Mutating a minibinder against a metal-sulfur cluster biosynthetic enzyme

The target is a metal-sulfur cluster biosynthetic enzyme, or possibly one domain of it: MITKEDVLKAIEDVKHPAIDLSLVELGIVKTVEVENNKVKIIFAFPFPNIPIADMLINSIKQPIIGLGAEYEDSIVMMTEEEKQRFLMLEQSAWKGM

The starting minibinder is: SRVVRALMALLRELIRQIRQTPAGRRDKLDELFYNGGIYAFALKEALRTGLAPEEEVREVEEVLREFKRVWERIRNQ

Here is the predicted structure of the unmutated complex.
Amino acid sequence: MITKEDVLKAIEDVKHPAIDLSLVELGIVKTVEVENNKVKIIFAFPFPNIPIADMLINSIKQPIIGLGAEYEDSIVMMTEEEKQRFLMLEQSAWKGM
Amino acid sequence: SRVVRALMALLRELIRQIRQTPAGRRDKLDELFYNGGIYAFALKEALRTGLAPEEEVREVEEVLREFKRVWERIRNQ
């Protein structure tokens, strides 16, 4: 009964802690797949050693589990095009400094 | 506090690495500035919310200024 639209609405406003944009807008949430009550998230990161990766993942995971979904994720690296877009967004929306 | 001091140590280490990284290593510099920016943001939040003890405030501000200086220097290249 859980739809992809239900999942997207649960996570679309989850923001990065240091960038004033959502994890979806940043491309950190790359793919949302929903089949039956199972939700699979593919995360994409711009760099291999992100100090807050677990916190970012949990900020997406918790709302999805709150829908009653079975949850699964995996991590990939952003493509070069995705990384360049991420860097442009970071520069424009950086909260700190 | 233990958390604030750890964040300062992490940011100081990233500042050191930024200074030692050649300007042509853009991929490495982008990573260091992203990671450093996270630690810098956490320190600014500690100042804003009063979680940084008074004896650490000046030290935190100093590390943040140093990070801003290396950021501005690399941005001008």
């Amino acid at each position: 009964m859980i739809t992809k639209e239900d999942v997207l609405k649960a996570i679309e406003d989850v923001k990065h802690p240091a960038i004033d944009l959502s994890l979806v807008e940043l491309g950190i949430v790359k793919t949302v797949e929903v089949e039956n009550n199972k939700v699979k998230i593919i995360f994409a990161f711009p760099f291999p050693n992100i100090p807050i990766a677990d916190m970012l993942i949990n900020s997406i995971k918790q709302p999805i589990i709150g829908l009653g979904a079975e949850y699964e994720d995996s991590i990939v690296m952003m493509t070069e095009e995705e990384k360049q877009r991420f860097l442009m967004l970071e520069q424009s929306a950086w909260k700190g400094m | 506090s233990r958390v604030v001091r750890a964040l300062m140590a992490l940011l100081r280490e990233l500042i050191r690495q930024i200074r030692q990284t050649p300007a042509g290593r853009r991929d490495k510099l982008d990573e260091l500035f992203y990671n450093g920016g996270i630690y810098a943001f956490a320190l600014k939040e500690a100042l804003r919310t009063g979680l940084a003890p008074e004896e650490e405030v000046r030290e935190v501000e100093e590390v943040l200024r140093e990070f801003k200086r290396v950021w501005e220097r690399i941005r001008n290249q």

All the structures and outcomes here are computed predictions, and none comes from an experiment.

The first mutation is E31I, in the binder's second helix, where the glutamate rests against target F47. Is this variant at least as good as the starting design? No, it is predicted to fall far short, with no reliable placement on the target. Although F47 is hydrophobic, this spot may need glutamate's reach or its polar tip.

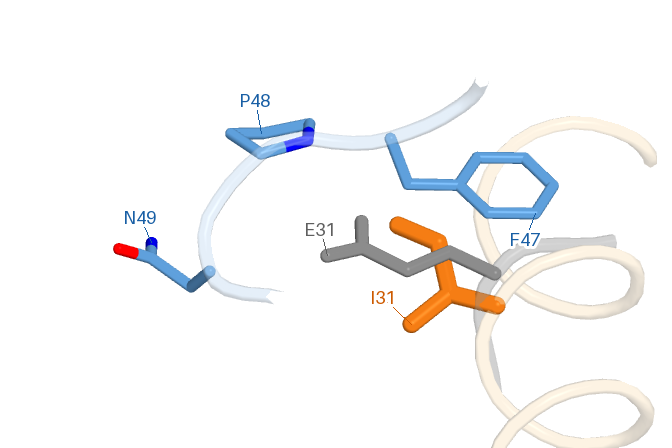
E31I beside target F47, P48 and N49, with the old side chain in gray, the new one in orange and target residues in blue. These views use one predicted model apiece and draw its polar contacts as dashes; only those that persist from model to model count as bonds in the text.

D27F and K68G replace binder residues that only graze target F47 and M97, respectively. How does the pair change binding? It sharply erodes predicted binding, and no dependable complex emerges. Such light contacts don't explain the loss, and neither mutation can be blamed alone.

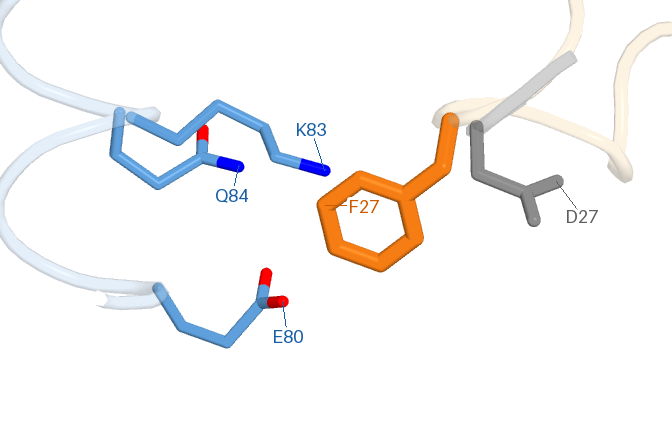
D27F with target E80, K83 and Q84.

Binder K44 lies against G96 and M97 at the end of the target chain. Does K44L make a better or a worse binder? Neither, as the prediction stays comparable, and lysine is retained. Leucine touches only G96, while binder R75 gains a salt bridge to target E90, which may offset the lost contact.

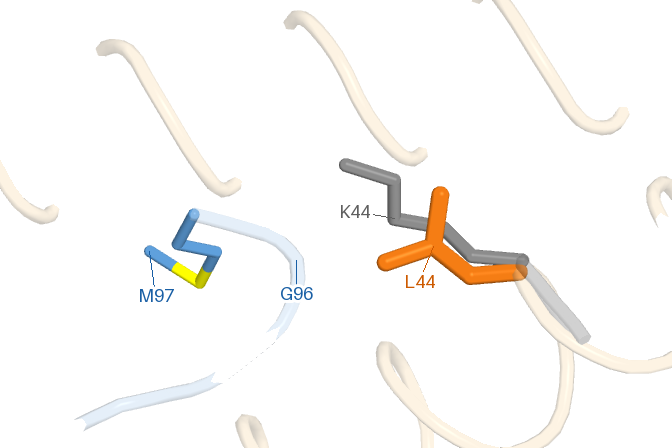
K44L with target G96 and M97.

I74G removes a side chain from the binder's third helix that has no steady contact with the target. Would you keep it or drop it? Either would do, since predicted binding hardly shifts. Glycine makes no steady contact either, which probably explains the tolerance. The starting design remains the best design so far.

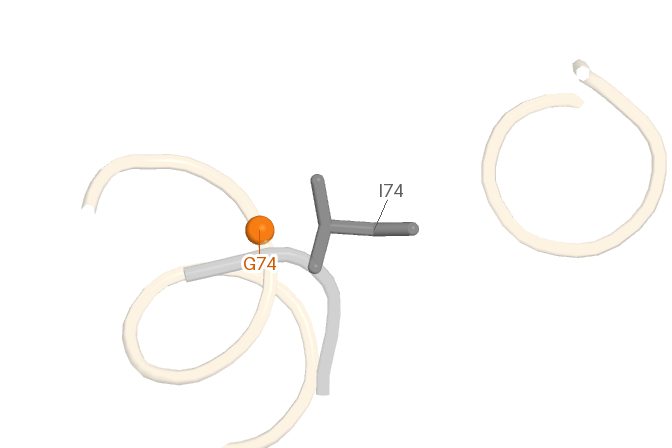
I74G, with no target residue near enough to draw.

Binder I38 sits against P51 and I52 in a target loop. Does I38W at least match the best design so far? No, its predicted binding falls short. The variant finds no convincing position on the target, perhaps because tryptophan's double ring is too bulky for this spot.

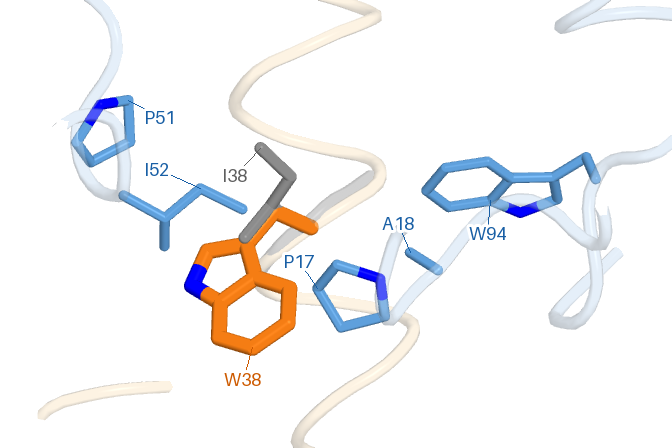
I38W with target P17, A18, P51, I52 and W94.

Binder Y34 hydrogen-bonds to target H16 and nestles among H16, F47, I50 and F86. What does Y34R do to binding? It is predicted to weaken it greatly, leaving the bound arrangement uncertain. A flexible, charged arginine is probably a poor substitute for a ring in this largely aromatic pocket.

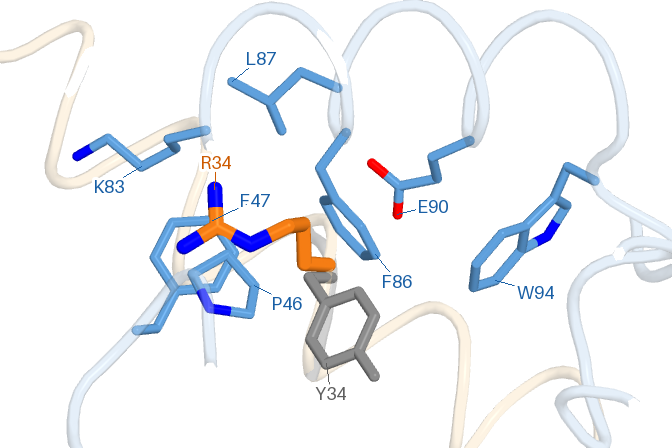
Y34R, laid onto the earlier design's pose, with target P46, F47, K83, F86, L87, E90 and W94.

F41V shrinks a binder side chain that touches target P17, A18 and K95. Is the result a better or a worse binder? A better one in the prediction, and F41V is carried forward. Valine keeps A18 and K95 and trades P17 for W94. Target W94 also gains a hydrogen bond with the backbone of binder G37 and a contact with binder F67, so the smaller side chain seems to make room for that tryptophan.

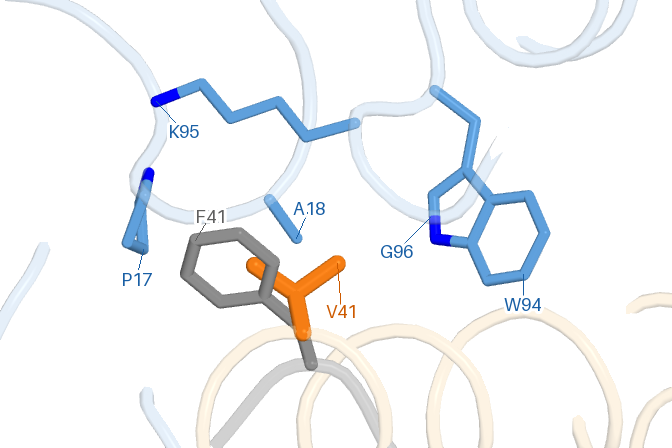
F41V with target P17, A18, W94, K95 and G96.

Binder D30 leans on two hydrophobic target residues, F47 and L87. Is D30L one to keep or to drop? Drop it, because predicted binding suffers badly. Leucine holds F47 but loses L87, although binder E31 gains a hydrogen bond to target N49. Hydrophobic neighbors apparently aren't enough to make leucine a good fit.

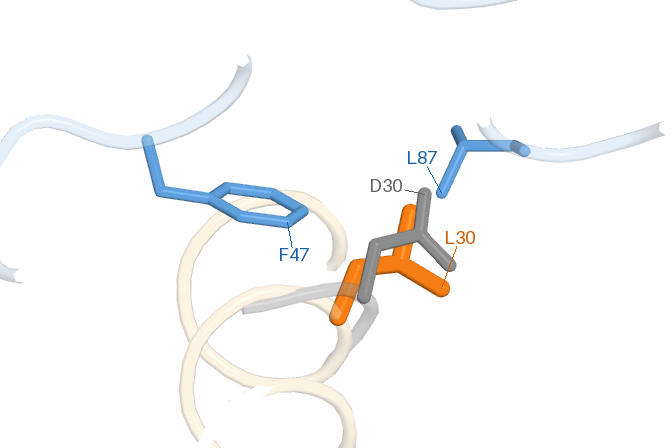
D30L with target F47 and L87.

E31R reverses a binder charge beside target F47, while F33W enlarges a ring that just brushes target E90. Does this variant measure up to the best design so far? No, it is predicted to be far worse and has no trustworthy docked position. The charge, the bulk or both could be responsible.

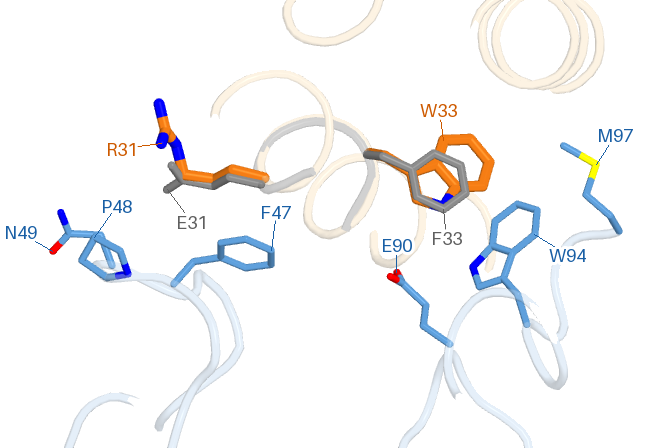
F33W and E31R with target F47, P48, N49, E90, W94 and M97.

I38V trims the binder residue against target P51 and I52, and R75Y replaces an arginine that by now has no steady target contact. How does binding respond? The pair boosts predicted binding, and both are carried forward. V38 touches target A18 and I52, Y75 makes no steady contact, and binder E31 gains hydrogen bonds to the side chain and backbone of target N49. Valine may let the helix settle against this loop, but neither mutation can take sole credit.

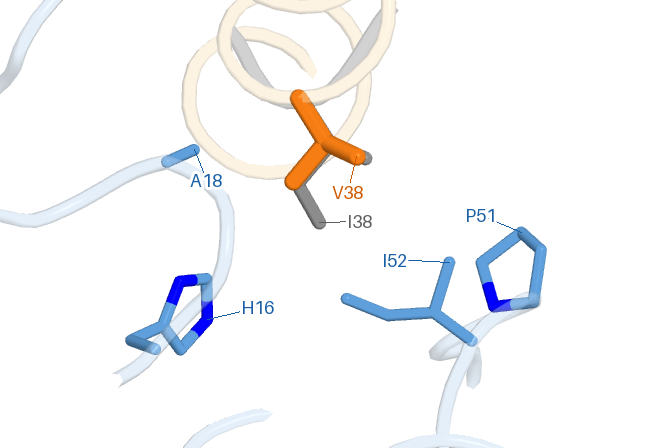
I38V with target H16, A18, P51 and I52.

V38T swaps a methyl for a hydroxyl on the valine that now meets target A18 and I52. Does that give a better or a worse binder? A far worse one, by prediction. Threonine touches only I52, and binder E31 loses its bond to the backbone of target N49. The two side chains are nearly the same shape, so the likely cost is a polar group in a hydrophobic spot.

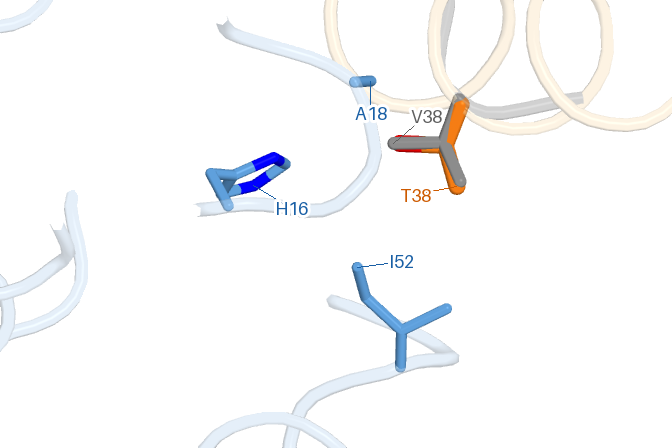
V38T with target H16, A18 and I52.

Binder F67 reaches from the third helix to target W94. Should F67I stay or go? It should go, as modelled binding drops steeply. Isoleucine makes no steady contact, and the binder loses its links from G37 to W94, V38 to A18 and E31 to the N49 backbone, though its W71 picks up target Q91. The phenylalanine ring probably helps hold W94 in place.

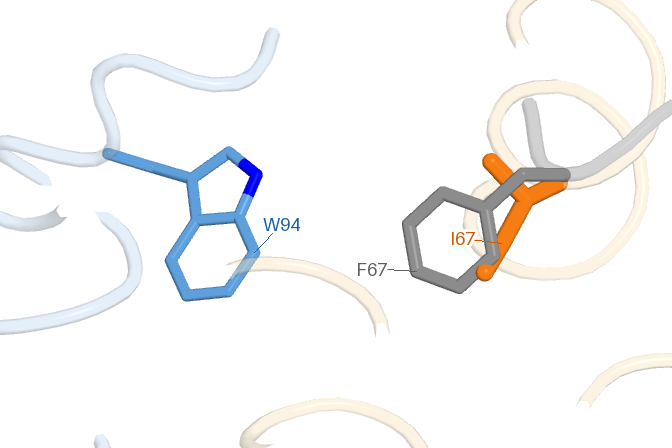
F67I with target W94.

Binder N35 hydrogen-bonds to the backbone of target N49 and rests on P51. Can N35L equal the best design so far? No, the prediction puts it far behind, without a well-defined complex. Leucine is similar in size but its side chain cannot form that bond, which suggests the bond helps position the binder.

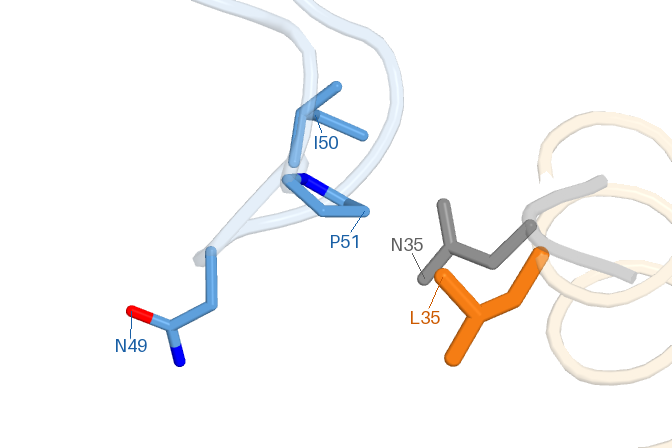
N35L with target N49, I50 and P51.

D30H puts a ring where the binder's aspartate meets target F47 and L87. What happens to binding? It is predicted to erode severely, even though histidine keeps both contacts. Binder W71 and Y75 gain contact with target Q91, but E31 loses the target's N49 backbone, V38 loses target A18, and binder D27 comes near the like-charged target E80. The larger residue may nudge the whole binder, though the contacts give no single cause.

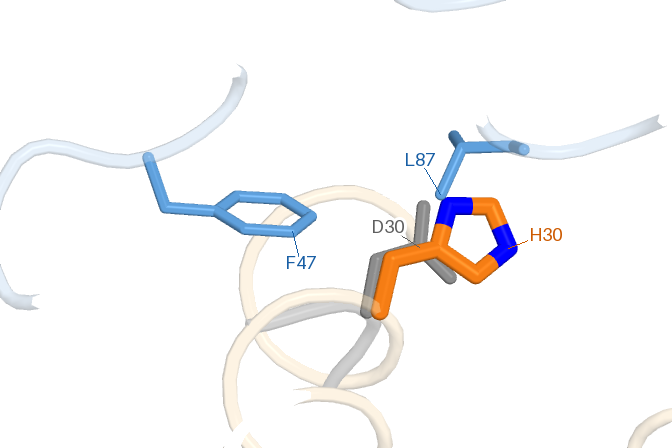
D30H with target F47 and L87.

Y34F removes the hydroxyl from the binder tyrosine bonded to target H16, and Y39L replaces a ring that now only skims target P51. Do they make the binder better or worse? Much worse in the prediction, with no clear way of docking. Losing the H16 bond is a plausible cause, but Y39L may contribute too.

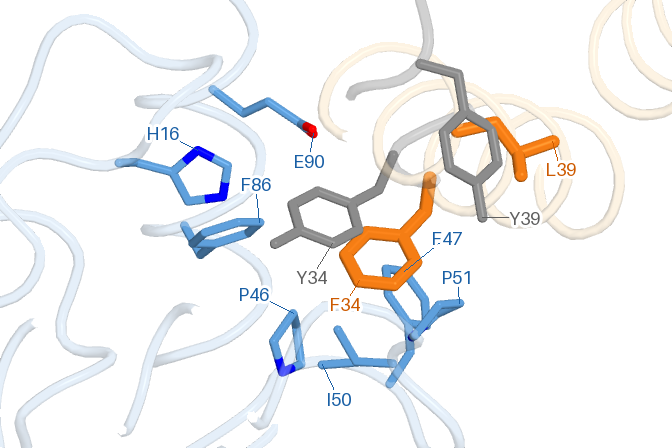
Y34F and Y39L with target H16, P46, F47, I50, P51, F86 and E90.

Binder F33 has no steady target contact at this stage. Would you keep F33L or drop it? Keep it, since predicted binding improves greatly, making this the best design so far. Leucine itself only grazes target E90. Binder Y39 settles onto target P51, and K44 trades a hydrogen bond to the target's G96 backbone for bonds to the backbones of K95 and M97, while V38 loses target A18. The benefit looks indirect, as if removing bulk lets the helix seat better.

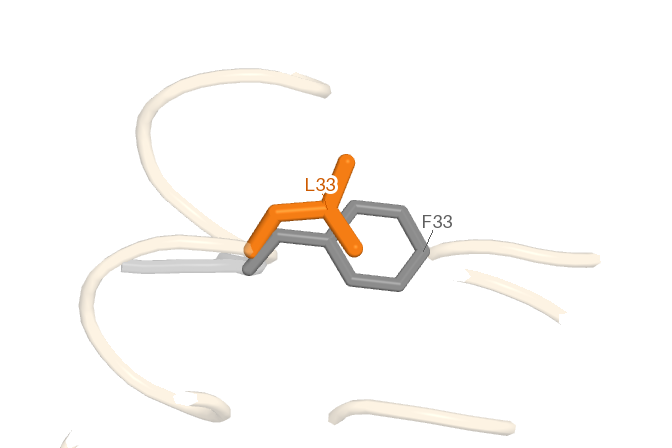
F33L, with no target residue near enough to draw.

Binder D27 forms a salt bridge with target K83 but also sits near the negative E80. Is D27N at least as good as the best design so far? Yes, it is predicted to match it, though it isn't carried forward. Asparagine lightly touches target F47 and K83, and the binder loses hydrogen bonds from E31 to N49 and from K44 to the M97 backbone. Removing an attraction and a repulsion together may roughly cancel out.

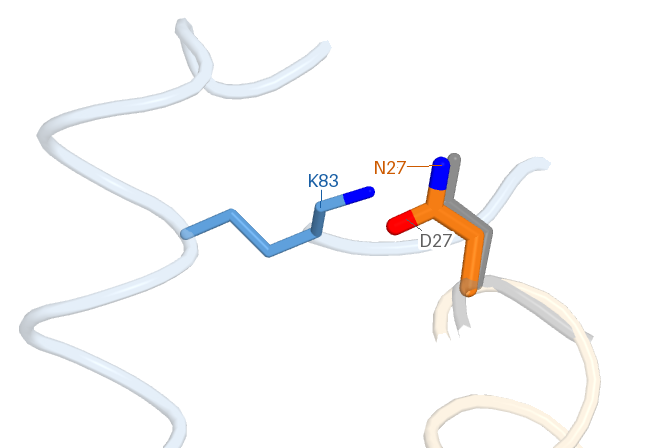
D27N with target K83.

D30G strips away the binder side chain lying against target F47 and L87. How does that affect binding? It lowers predicted binding, so aspartate stays. Glycine scarcely reaches F47, and binder Q77 loses a hydrogen bond to the backbone of target Q91. Lost packing and glycine's tendency to loosen helices may both play a part.

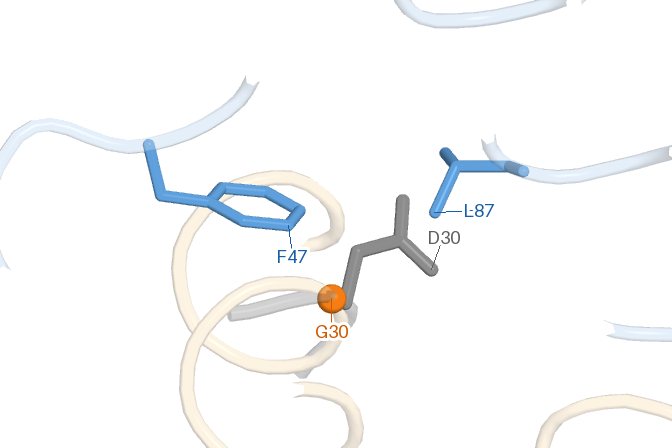
D30G with target F47 and L87.

The best design overall carries F33L, I38V, F41V and R75Y, and is predicted to bind far better than the start, with a confidently modelled interface: SRVVRALMALLRELIRQIRQTPAGRRDKLDELLYNGGVYAVALKEALRTGLAPEEEVREVEEVLREFKRVWERIYNQ

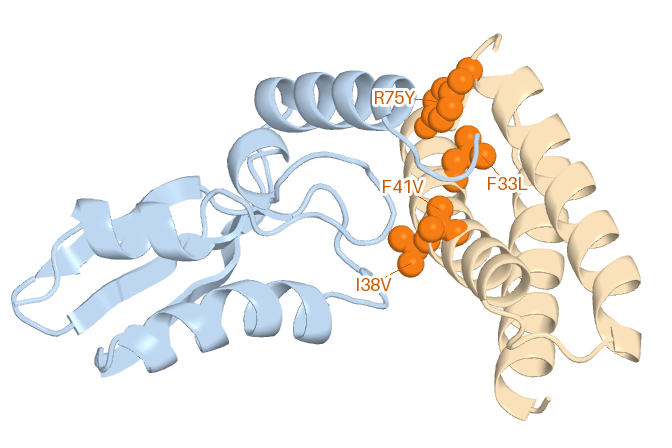
The final complex, with the target in pale blue, the binder in pale orange and side chains that differ from the start as orange spheres.

The predictions favor a binder whose second helix carries most of the interface. They favor tyrosine at 34, bonded to target H16 among F47, I50 and F86, and polar E31 and N35 to hydrogen-bond with target N49. Next to target F47 and L87, aspartate at 30 beats leucine, histidine and glycine. Target W94 is held by the binder's G37 backbone and V41, with aromatic support from F67 and W71 on the third helix.

Modest hydrophobic side chains are favored at three binder positions: leucine at 33, valine at 41 and valine at 38, although that last one arrives together with R75Y. Positions 27, 44 and 74 each tolerate the mutation tried there alone. The changes to avoid, by these predictions, are bulk or polarity at 38, loss of the ring at 34 or 67, and greasy replacements for D30, E31 or N35, however hydrophobic the nearby target surface looks.